The target, bacterial NADH-quinone oxidoreductase subunit NuoE: MSEAVETKVEEKEIDLAGANEILDHYEDMPGALMPVLQAIQEHYGYIPEPTVHLAAERLNVYTSQIFGVLTFYAQFHLEPRGKYIIRVCKGTACHVRGANRIGDTIKERLGVGHAETTEDLKFTAEYVACIGACGMAPVIMVNDATYGSLTVQKMNEVIDKYVSMD

The starting binder, a nanobody: QVQLQESGGGLVQAGGSLRLSCAASGRIDDFLTAGWFRQAPGTEREFVAAIYVSSGSTYYADSVKGRFTISIDKAKNTVYLQMNSLKPEDTAVYYCAALELIGEPSAQLYWGQGTQVTVSS

Predicted structure:
Amino acid sequence: MSEAVETKVEEKEIDLAGANEILDHYEDMPGALMPVLQAIQEHYGYIPEPTVHLAAERLNVYTSQIFGVLTFYAQFHLEPRGKYIIRVCKGTACHVRGANRIGDTIKERLGVGHAETTEDLKFTAEYVACIGACGMAPVIMVNDATYGSLTVQKMNEVIDKYVSMD
Amino acid sequence: QVQLQESGGGLVQAGGSLRLSCAASGRIDDFLTAGWFRQAPGTEREFVAAIYVSSGSTYYADSVKGRFTISIDKAKNTVYLQMNSLKPEDTAVYYCAALELIGEPSAQLYWGQGTQVTVSS
Repeated sequence: MSEAVETKVEEKEIDLAGANEILDHYEDMPGALMPVLQAIQEHYGYIPEPTVHLAAERLNVYTSQIFGVLTFYAQFHLEPRGKYIIRVCKGTACHVRGANRIGDTIKERLGVGHAETTEDLKFTAEYVACIGACGMAPVIMVNDATYGSLTVQKMNEVIDKYVSMD
Repeated sequence: QVQLQESGGGLVQAGGSLRLSCAASGRIDDFLTAGWFRQAPGTEREFVAAIYVSSGSTYYADSVKGRFTISIDKAKNTVYLQMNSLKPEDTAVYYCAALELIGEPSAQLYWGQGTQVTVSS
């Protein structure tokens, strides 16, 4: 009985030219890790795992140091993010004024909960403690745009707007 | 605020297995990531493993990949680290960590008190 040897290579073909150029610029600088990671994220929109291994090798640091930064500093993302980041306030003022219904609307329309991204990479939802606009509760942000005094109807109108956009 | 409590550490022979638990006082669904760090005497605390709570994506230090498995049980608000094929160099205090998004400008990083793992040769 022959065993079927299936080499499952799940390759995410990441073009490393950008990461190599970034590393060419920074690799001899003291404290290069943070600037390199920031530049990689700016270039790719997130930190692809192959770039972690490349940076570890070229900066002569352990991957454990890099993953520790990436997974426990909120500014860095190891997974692709949606084009539109919907930040929903879950603070006390928004909770009392019905933020649950706003979150439910997002889940119903887009199929995503906290820290989830739609499969088409169009939307990411995040629930945060404070957006800094509690007087406008219930409030969300979509990227840099703020939408306050939300009802379910207004939330659907905001979603309709962005769904129609590319 | 949120408290993390590790358990399951102890003394084990090389080649053995151990499972660490980290119970969270708050809802684990509120975290972006959870994970484990370790610190041996005379060294800096180092990353071991992390899990993105929502997606379930996991990341490991090269030194433990293939031997350690991080997982979560959302119903019990608990993060686990299954440690197999243990080596003396795995001897360290293991710390649970979790990251919660606070909003502008920041996130909150929570740490447990640590649990000792000692691997004898």

The site centres on a target helix carrying F67, T71 and F72, and the loop that follows it through E79. The binder gathers F37, F47, A50, A97, L99 and L109 around target F72, while its CDR2 loop meets target L78 and E79. CDR1 and CDR3 reach a second patch, which includes target K90 and the stretch from E126 to C130.

Residues are numbered sequentially along each chain, not by an antibody scheme, and belong to the binder unless marked as the target's. Every structure and effect described here is computed, not measured.

## Step 1: L32R and S54G

Introduce L32R and S54G and what you get is an improvement in predicted binding. In CDR1, L32 only grazes target A115, whereas arginine hydrogen-bonds to the backbone of target L70, T71, Y73, A74 and F76. Its many donors suit the carbonyls exposed where a helix ends. In CDR2, glycine gives up serine's hydrogen bonds to target H114 and E116. Arginine is the likelier source of the gain, though it is not tested alone. Both mutations enter the running best.

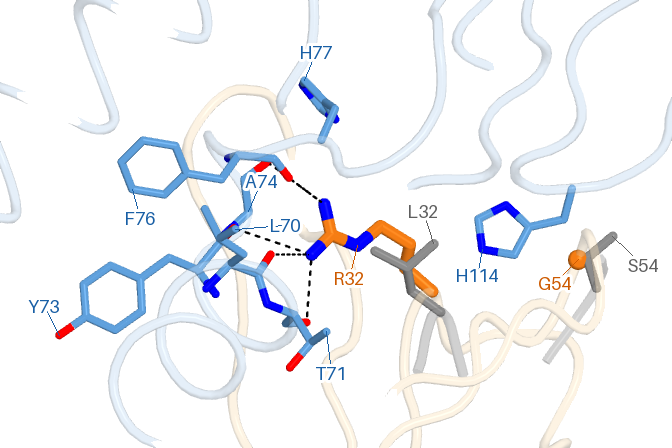
L32R and S54G near target L70, T71, Y73, A74, F76 and H114, with old side chains gray, new ones orange and target residues blue. The close-ups each come from a single predicted structure, whose polar contacts are dashed; the text follows the consensus of the predictions, so the two can differ.

## Step 2: S57N, L99V and L109I

Taken together, S57N, L99V and L109I appear to strongly disfavor predicted binding. N57 keeps the hydrogen bond to target E79, and both CDR3 replacements still meet target F72, but the shorter V99 loses target A74. Branching close to the backbone may fit this surface less well than leucine does. The running best stands.

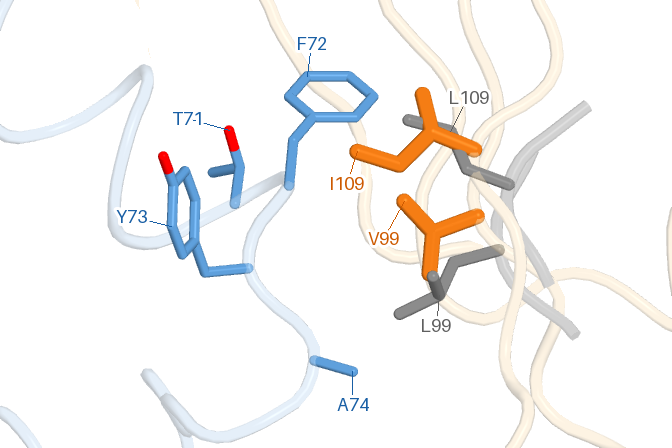
L99V and L109I beside target T71, F72, Y73 and A74.

## Step 3: G54Y and L99Y

After G54Y and L99Y, modelled binding deteriorates sharply. Y54 rests against target G113 and H114, while Y99 keeps leucine's partners and adds a hydrogen bond to the backbone of target A74. However, Y52 and Y59 lose target T71, and R32 loses its bond to target Y73. The added rings may push their neighbours out of place, and neither is kept.

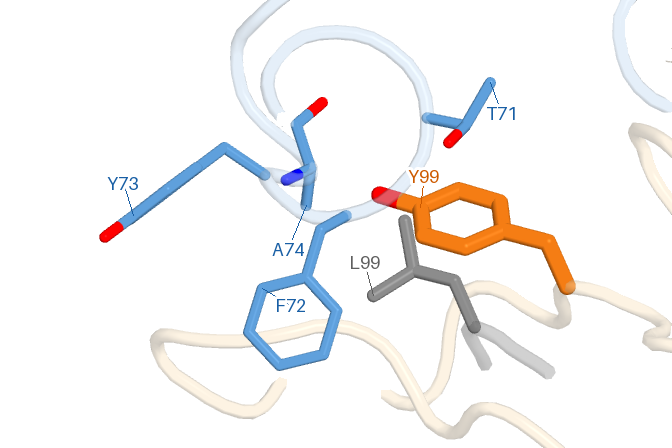
L99Y with target T71 through A74.

## Step 4: D30T and S106T

Swapping in D30T and S106T is predicted to make a stronger binder. Position 30 trades a salt bridge with target K90 for packing against target Y127 and V128, which suits threonine's methyl group. Neighbouring D29 takes over the bridge and adds a backbone hydrogen bond to target H114. Position 106 in CDR3 makes no lasting contact either way, so the CDR1 rearrangement is the more plausible cause. Both mutations join the running best.

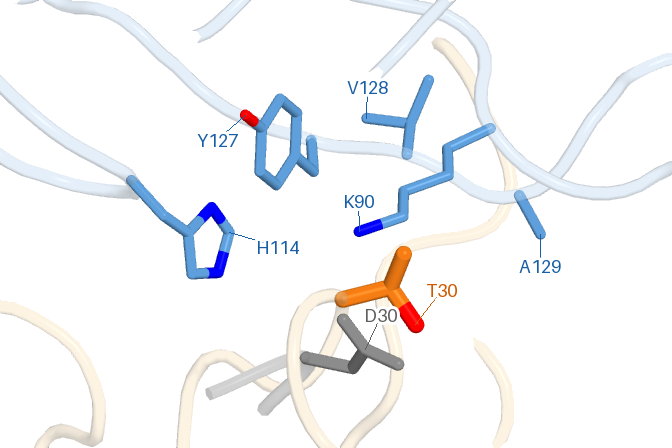
D30T among target K90, H114, Y127, V128 and A129.

## Step 5: R27K and R32K

So here's the deal with the R27K and R32K variant: it is expected to bind about the same. K32 retains bonds to the backbone of target A74 and F76 and adds one to target H77, but loses arginine's other partners. K27 no longer sits close to the like charge of target K90. Either lysine is adequate at 32 or the two effects offset each other. The running best keeps both arginines.

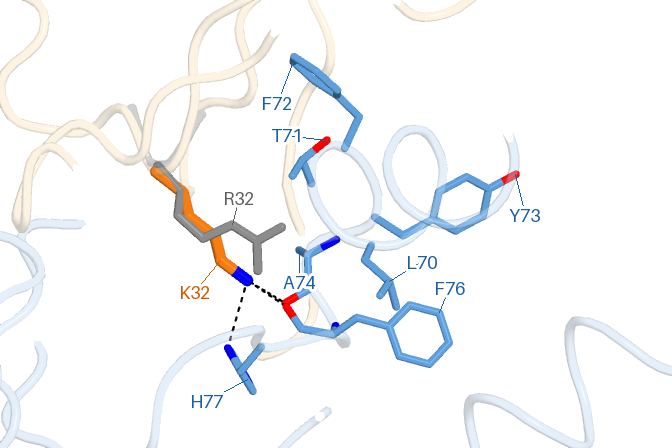
R32K beside target L70 through A74, F76 and H77.

## Step 6: T30D and G54L

Try T30D with G54L, and predicted binding drops steeply. The restored aspartate leaves target Y127 and V128 without recovering its original salt bridge, and D29 also lets go of target K90 and H114. L54 offers little in return, merely brushing target A115 and E116. The weakened CDR1 contacts probably contribute, and both mutations are discarded.

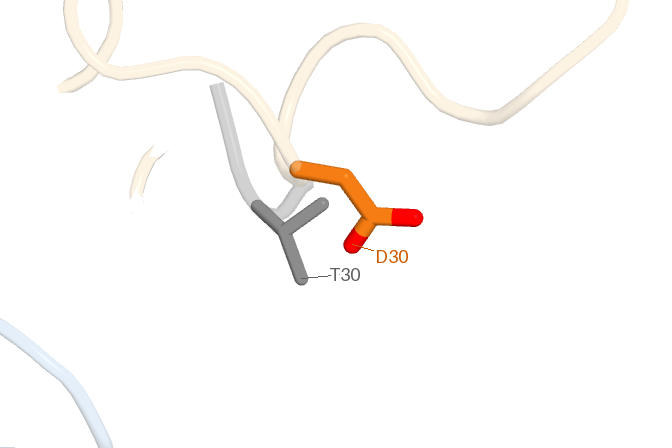
T30D, with the old binder laid onto the new pose and no target residue close enough to draw.

## Step 7: R27Q, R32M and A97L

Introduce R27Q, R32M and A97L and you get a large decline in computed binding. Methionine lies against target H77, but its side chain cannot donate the hydrogen bonds that arginine makes to the target backbone. That loss is the clearest suspect, since Q27 has no stable partner and L97 still meets target F72. The running best is unchanged.

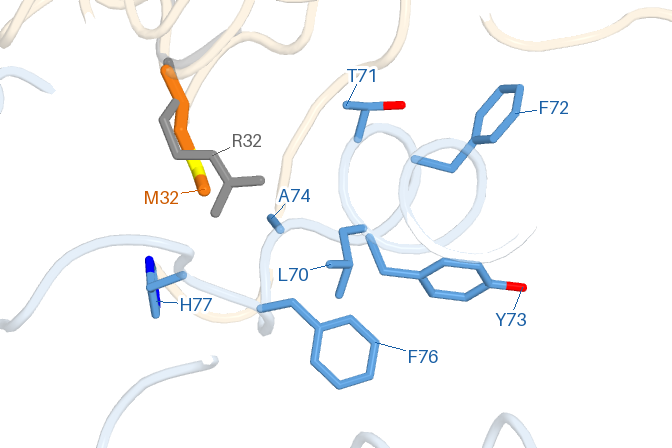
R32M near target L70, T71, Y73, A74, F76 and H77.

## Step 8: D29A, Y52E and L109Y

As a set, D29A, Y52E and L109Y appear to weigh heavily against modelled binding. A29 cannot form the salt bridge to target K90. E52 gives up tyrosine's packing against target T71, L78 and E79, and its negative charge may be unwelcome beside that last residue. Y109 adds a hydrogen bond to the backbone of target F72, but F47 loses contact with the same residue. None is carried forward.

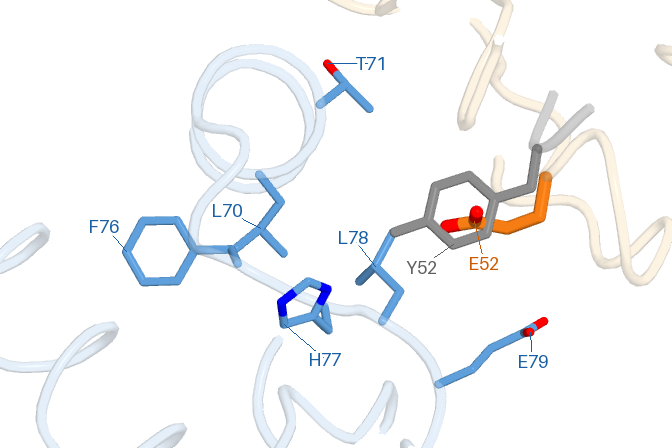
Y52E near target T71, H77, L78 and E79.

## Step 9: Y52W and Y59T

With Y52W and Y59T, predicted binding deteriorates greatly. W52 retains only its packing against target L78. Y59 spans target F67, T71 and L78, whereas the short threonine reaches just the first. S55 also loses its bond to target E79, suggesting that CDR2 as a whole sits less snugly. The running best keeps both tyrosines.

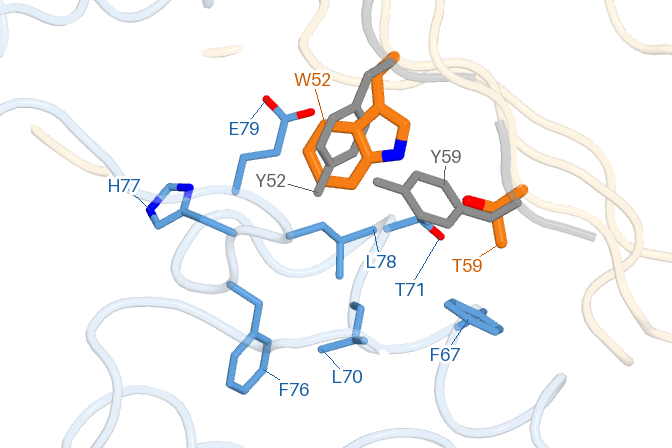
Y52W and Y59T with target F67, T71, L78 and E79.

## Step 10: Y59N and L101Q

Swapping in Y59N and L101Q is expected to leave a much weaker binder. Like threonine, N59 reaches target F67 alone. In CDR3, Q101 preserves the backbone bond to target A129 but loses leucine's packing against target E126 and V128. Both polar replacements remove nonpolar contact, so either could be costly, and neither is retained.

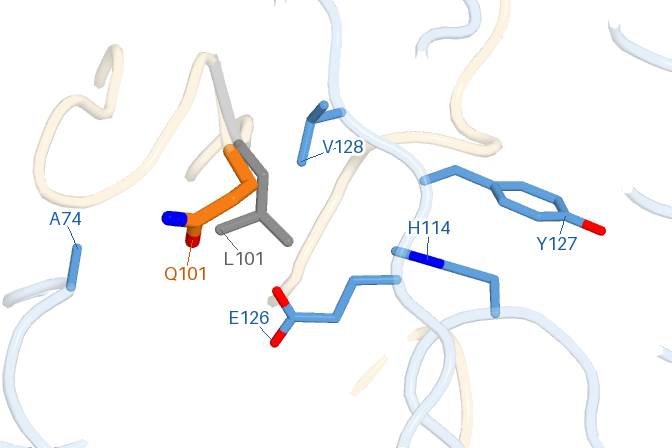
L101Q beside target A74, H114, E126, Y127 and V128.

## Step 11: S57R, A97Y and E104Y

Here's the deal with S57R, A97Y and E104Y: the variant is predicted to bind worse. R57 exchanges a hydrogen bond to target E79 for a salt bridge with target E49. Y104 gives up a salt bridge with target R87, instead lying against target R87 and M141 and bonding to target D144. Y97 shifts to target T71, while T33 and F47 lose target F72 and W111 gains it. The new contacts apparently fail to repay the old, and the running best stands.

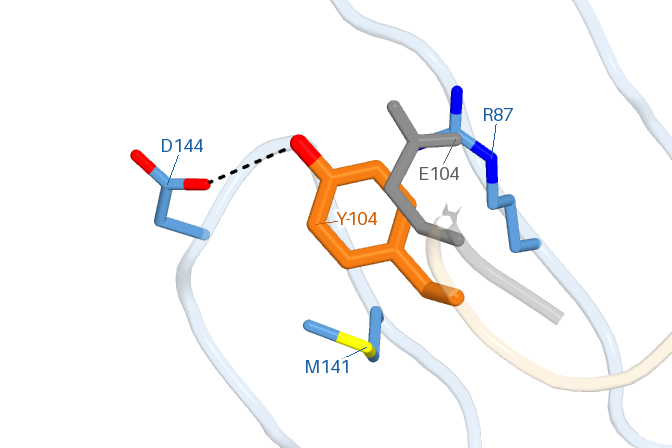
E104Y with target R87, M141 and D144.

## Step 12: G54L, Y59T and A97F

Try G54L, Y59T and A97F, and computed binding falls a long way. L54 settles against target H114 and A115, but T59 again loses target T71 and L78. F97 only skims target T71 and abandons target F72, hinting that a ring cannot fit where alanine sits. All three are set aside.

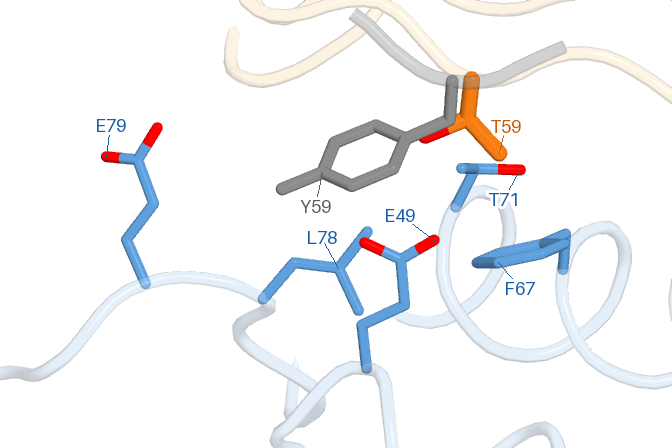
Y59T among target E49, F67, T71, L78 and E79.

## Step 13: T30R, F31M and E104D

Introduce T30R, F31M and E104D and the result is a decline in predicted binding. R30 leaves target Y127 and V128 and brings a positive charge near target K90, while D29 loses its salt bridge there. M31 keeps the backbone bond to target H114, and D104 keeps the bridge to target R87, so suspicion falls mainly on position 30. None is kept.

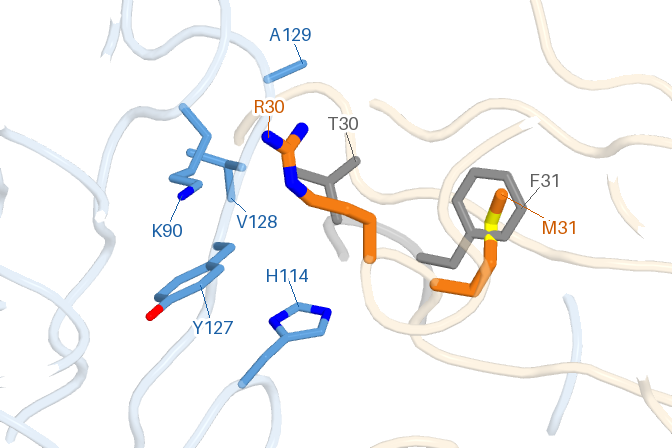
T30R and F31M near target K90, H114, Y127 and V128.

## Step 14: T30K, R32I and L109F

Taken together, T30K, R32I and L109F appear to strongly disfavor computed binding. K30 lacks threonine's packing, and D29 again separates from target K90. Nonpolar I32 forfeits all of arginine's bonds to the target backbone. F109 still meets target F72, so the visible damage lies in CDR1. The running best stays as it is.

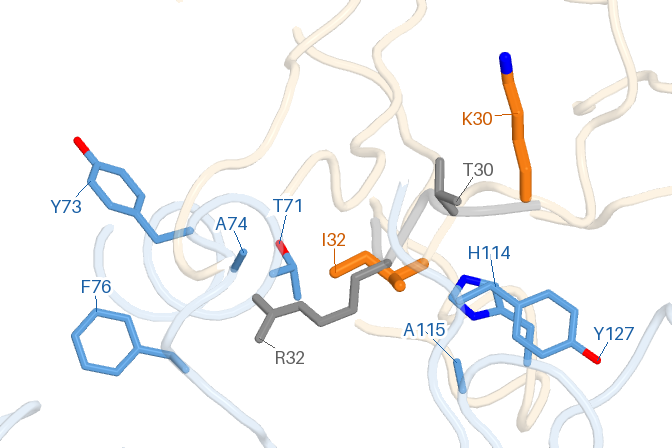
R32I and T30K with target T71, Y73, A74, F76, H114 and Y127.

## Step 15: R27A and T33Y

After R27A and T33Y, modelled binding deteriorates. A27 makes no lasting contact. Y33 lies against target T71 and L78, but loses threonine's bond to the backbone of target T71 and its contact with target F72. The ring seems to displace neighbouring R32, which releases target L70, T71 and F76 and pairs with target E126, near the like charge of target R81. Neither mutation is adopted.

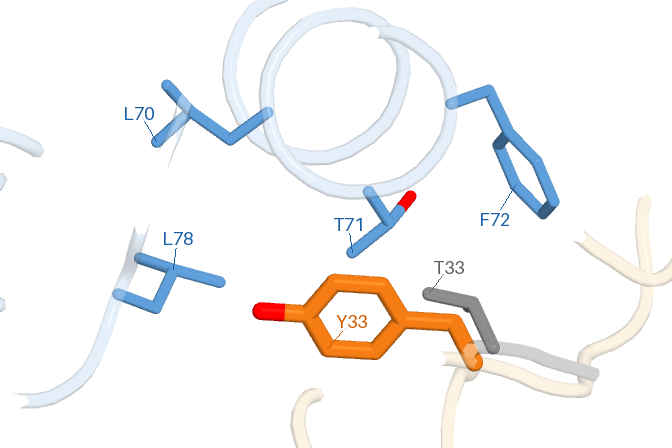
T33Y beside target L70, T71, F72 and L78.

## Step 16: F31L, Y52L and I102L

Try F31L, Y52L and I102L, and predicted binding rises. L31 preserves the backbone bond to target H114. L102 pairs its backbone with target C130 as well as A129, and R27 now rests against target A129. Yet L52 only grazes target T71 and E79, giving up tyrosine's packing and its bond to target L78. The contacts do not fully explain the gain or single out its source. All three enter the running best.

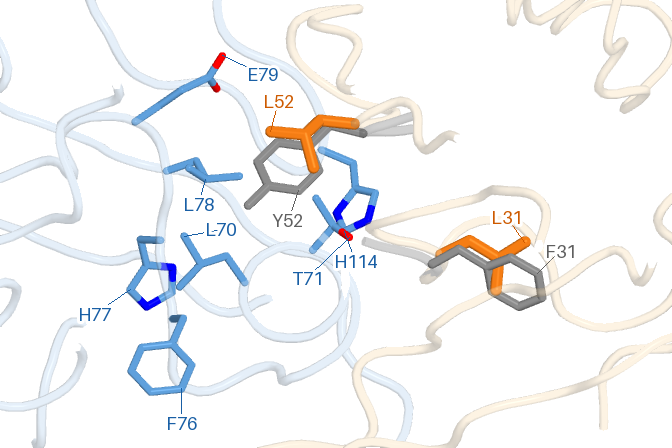
Y52L and F31L near target T71, L78, E79 and H114.

## What the target wants

The best design carries D30T, F31L, L32R, Y52L, S54G, I102L and S106T. It is predicted to bind far better than the start, with a confidently modelled interface.

Its sequence: QVQLQESGGGLVQAGGSLRLSCAASGRIDTLRTAGWFRQAPGTEREFVAAILVGSGSTYYADSVKGRFTISIDKAKNTVYLQMNSLKPEDTAVYYCAALELLGEPTAQLYWGQGTQVTVSS

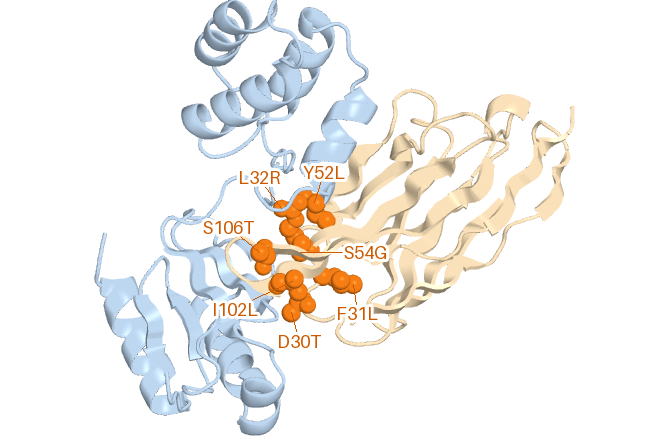
The whole final complex, with the target pale blue, the binder pale orange and side chains that differ from the start as orange spheres.

Because every step combines mutations, preferences at single positions are inferences. In CDR1, the predictions favor a long, positively charged hydrogen-bond donor at 32 to meet the target backbone between L70 and F76: arginine, or perhaps lysine. They also favor aspartate at 29 for target K90, threonine at 30 for target Y127 and V128, and a compact threonine at 33 for target T71.

Along the target helix, the favored design keeps framework F37 and F47, a small A97, and leucines at 99 and 109 against target F72. The ring of Y59 spans target F67, T71 and L78, while S55 and S57 bond to target E79. Position 52 accepts leucine as well as tyrosine. In CDR3, L101 and L102 pair with the target backbone at A129 and C130, and an acidic residue at 104 meets target R87.

The predictions argue against charge at 30, nonpolar residues at 32, short polar residues at 59, glutamate or tryptophan at 52, and added bulk at 33, 54 or 97. Variants with rings or beta-branched side chains at 99 or 109, or glutamine at 101, also fare poorly.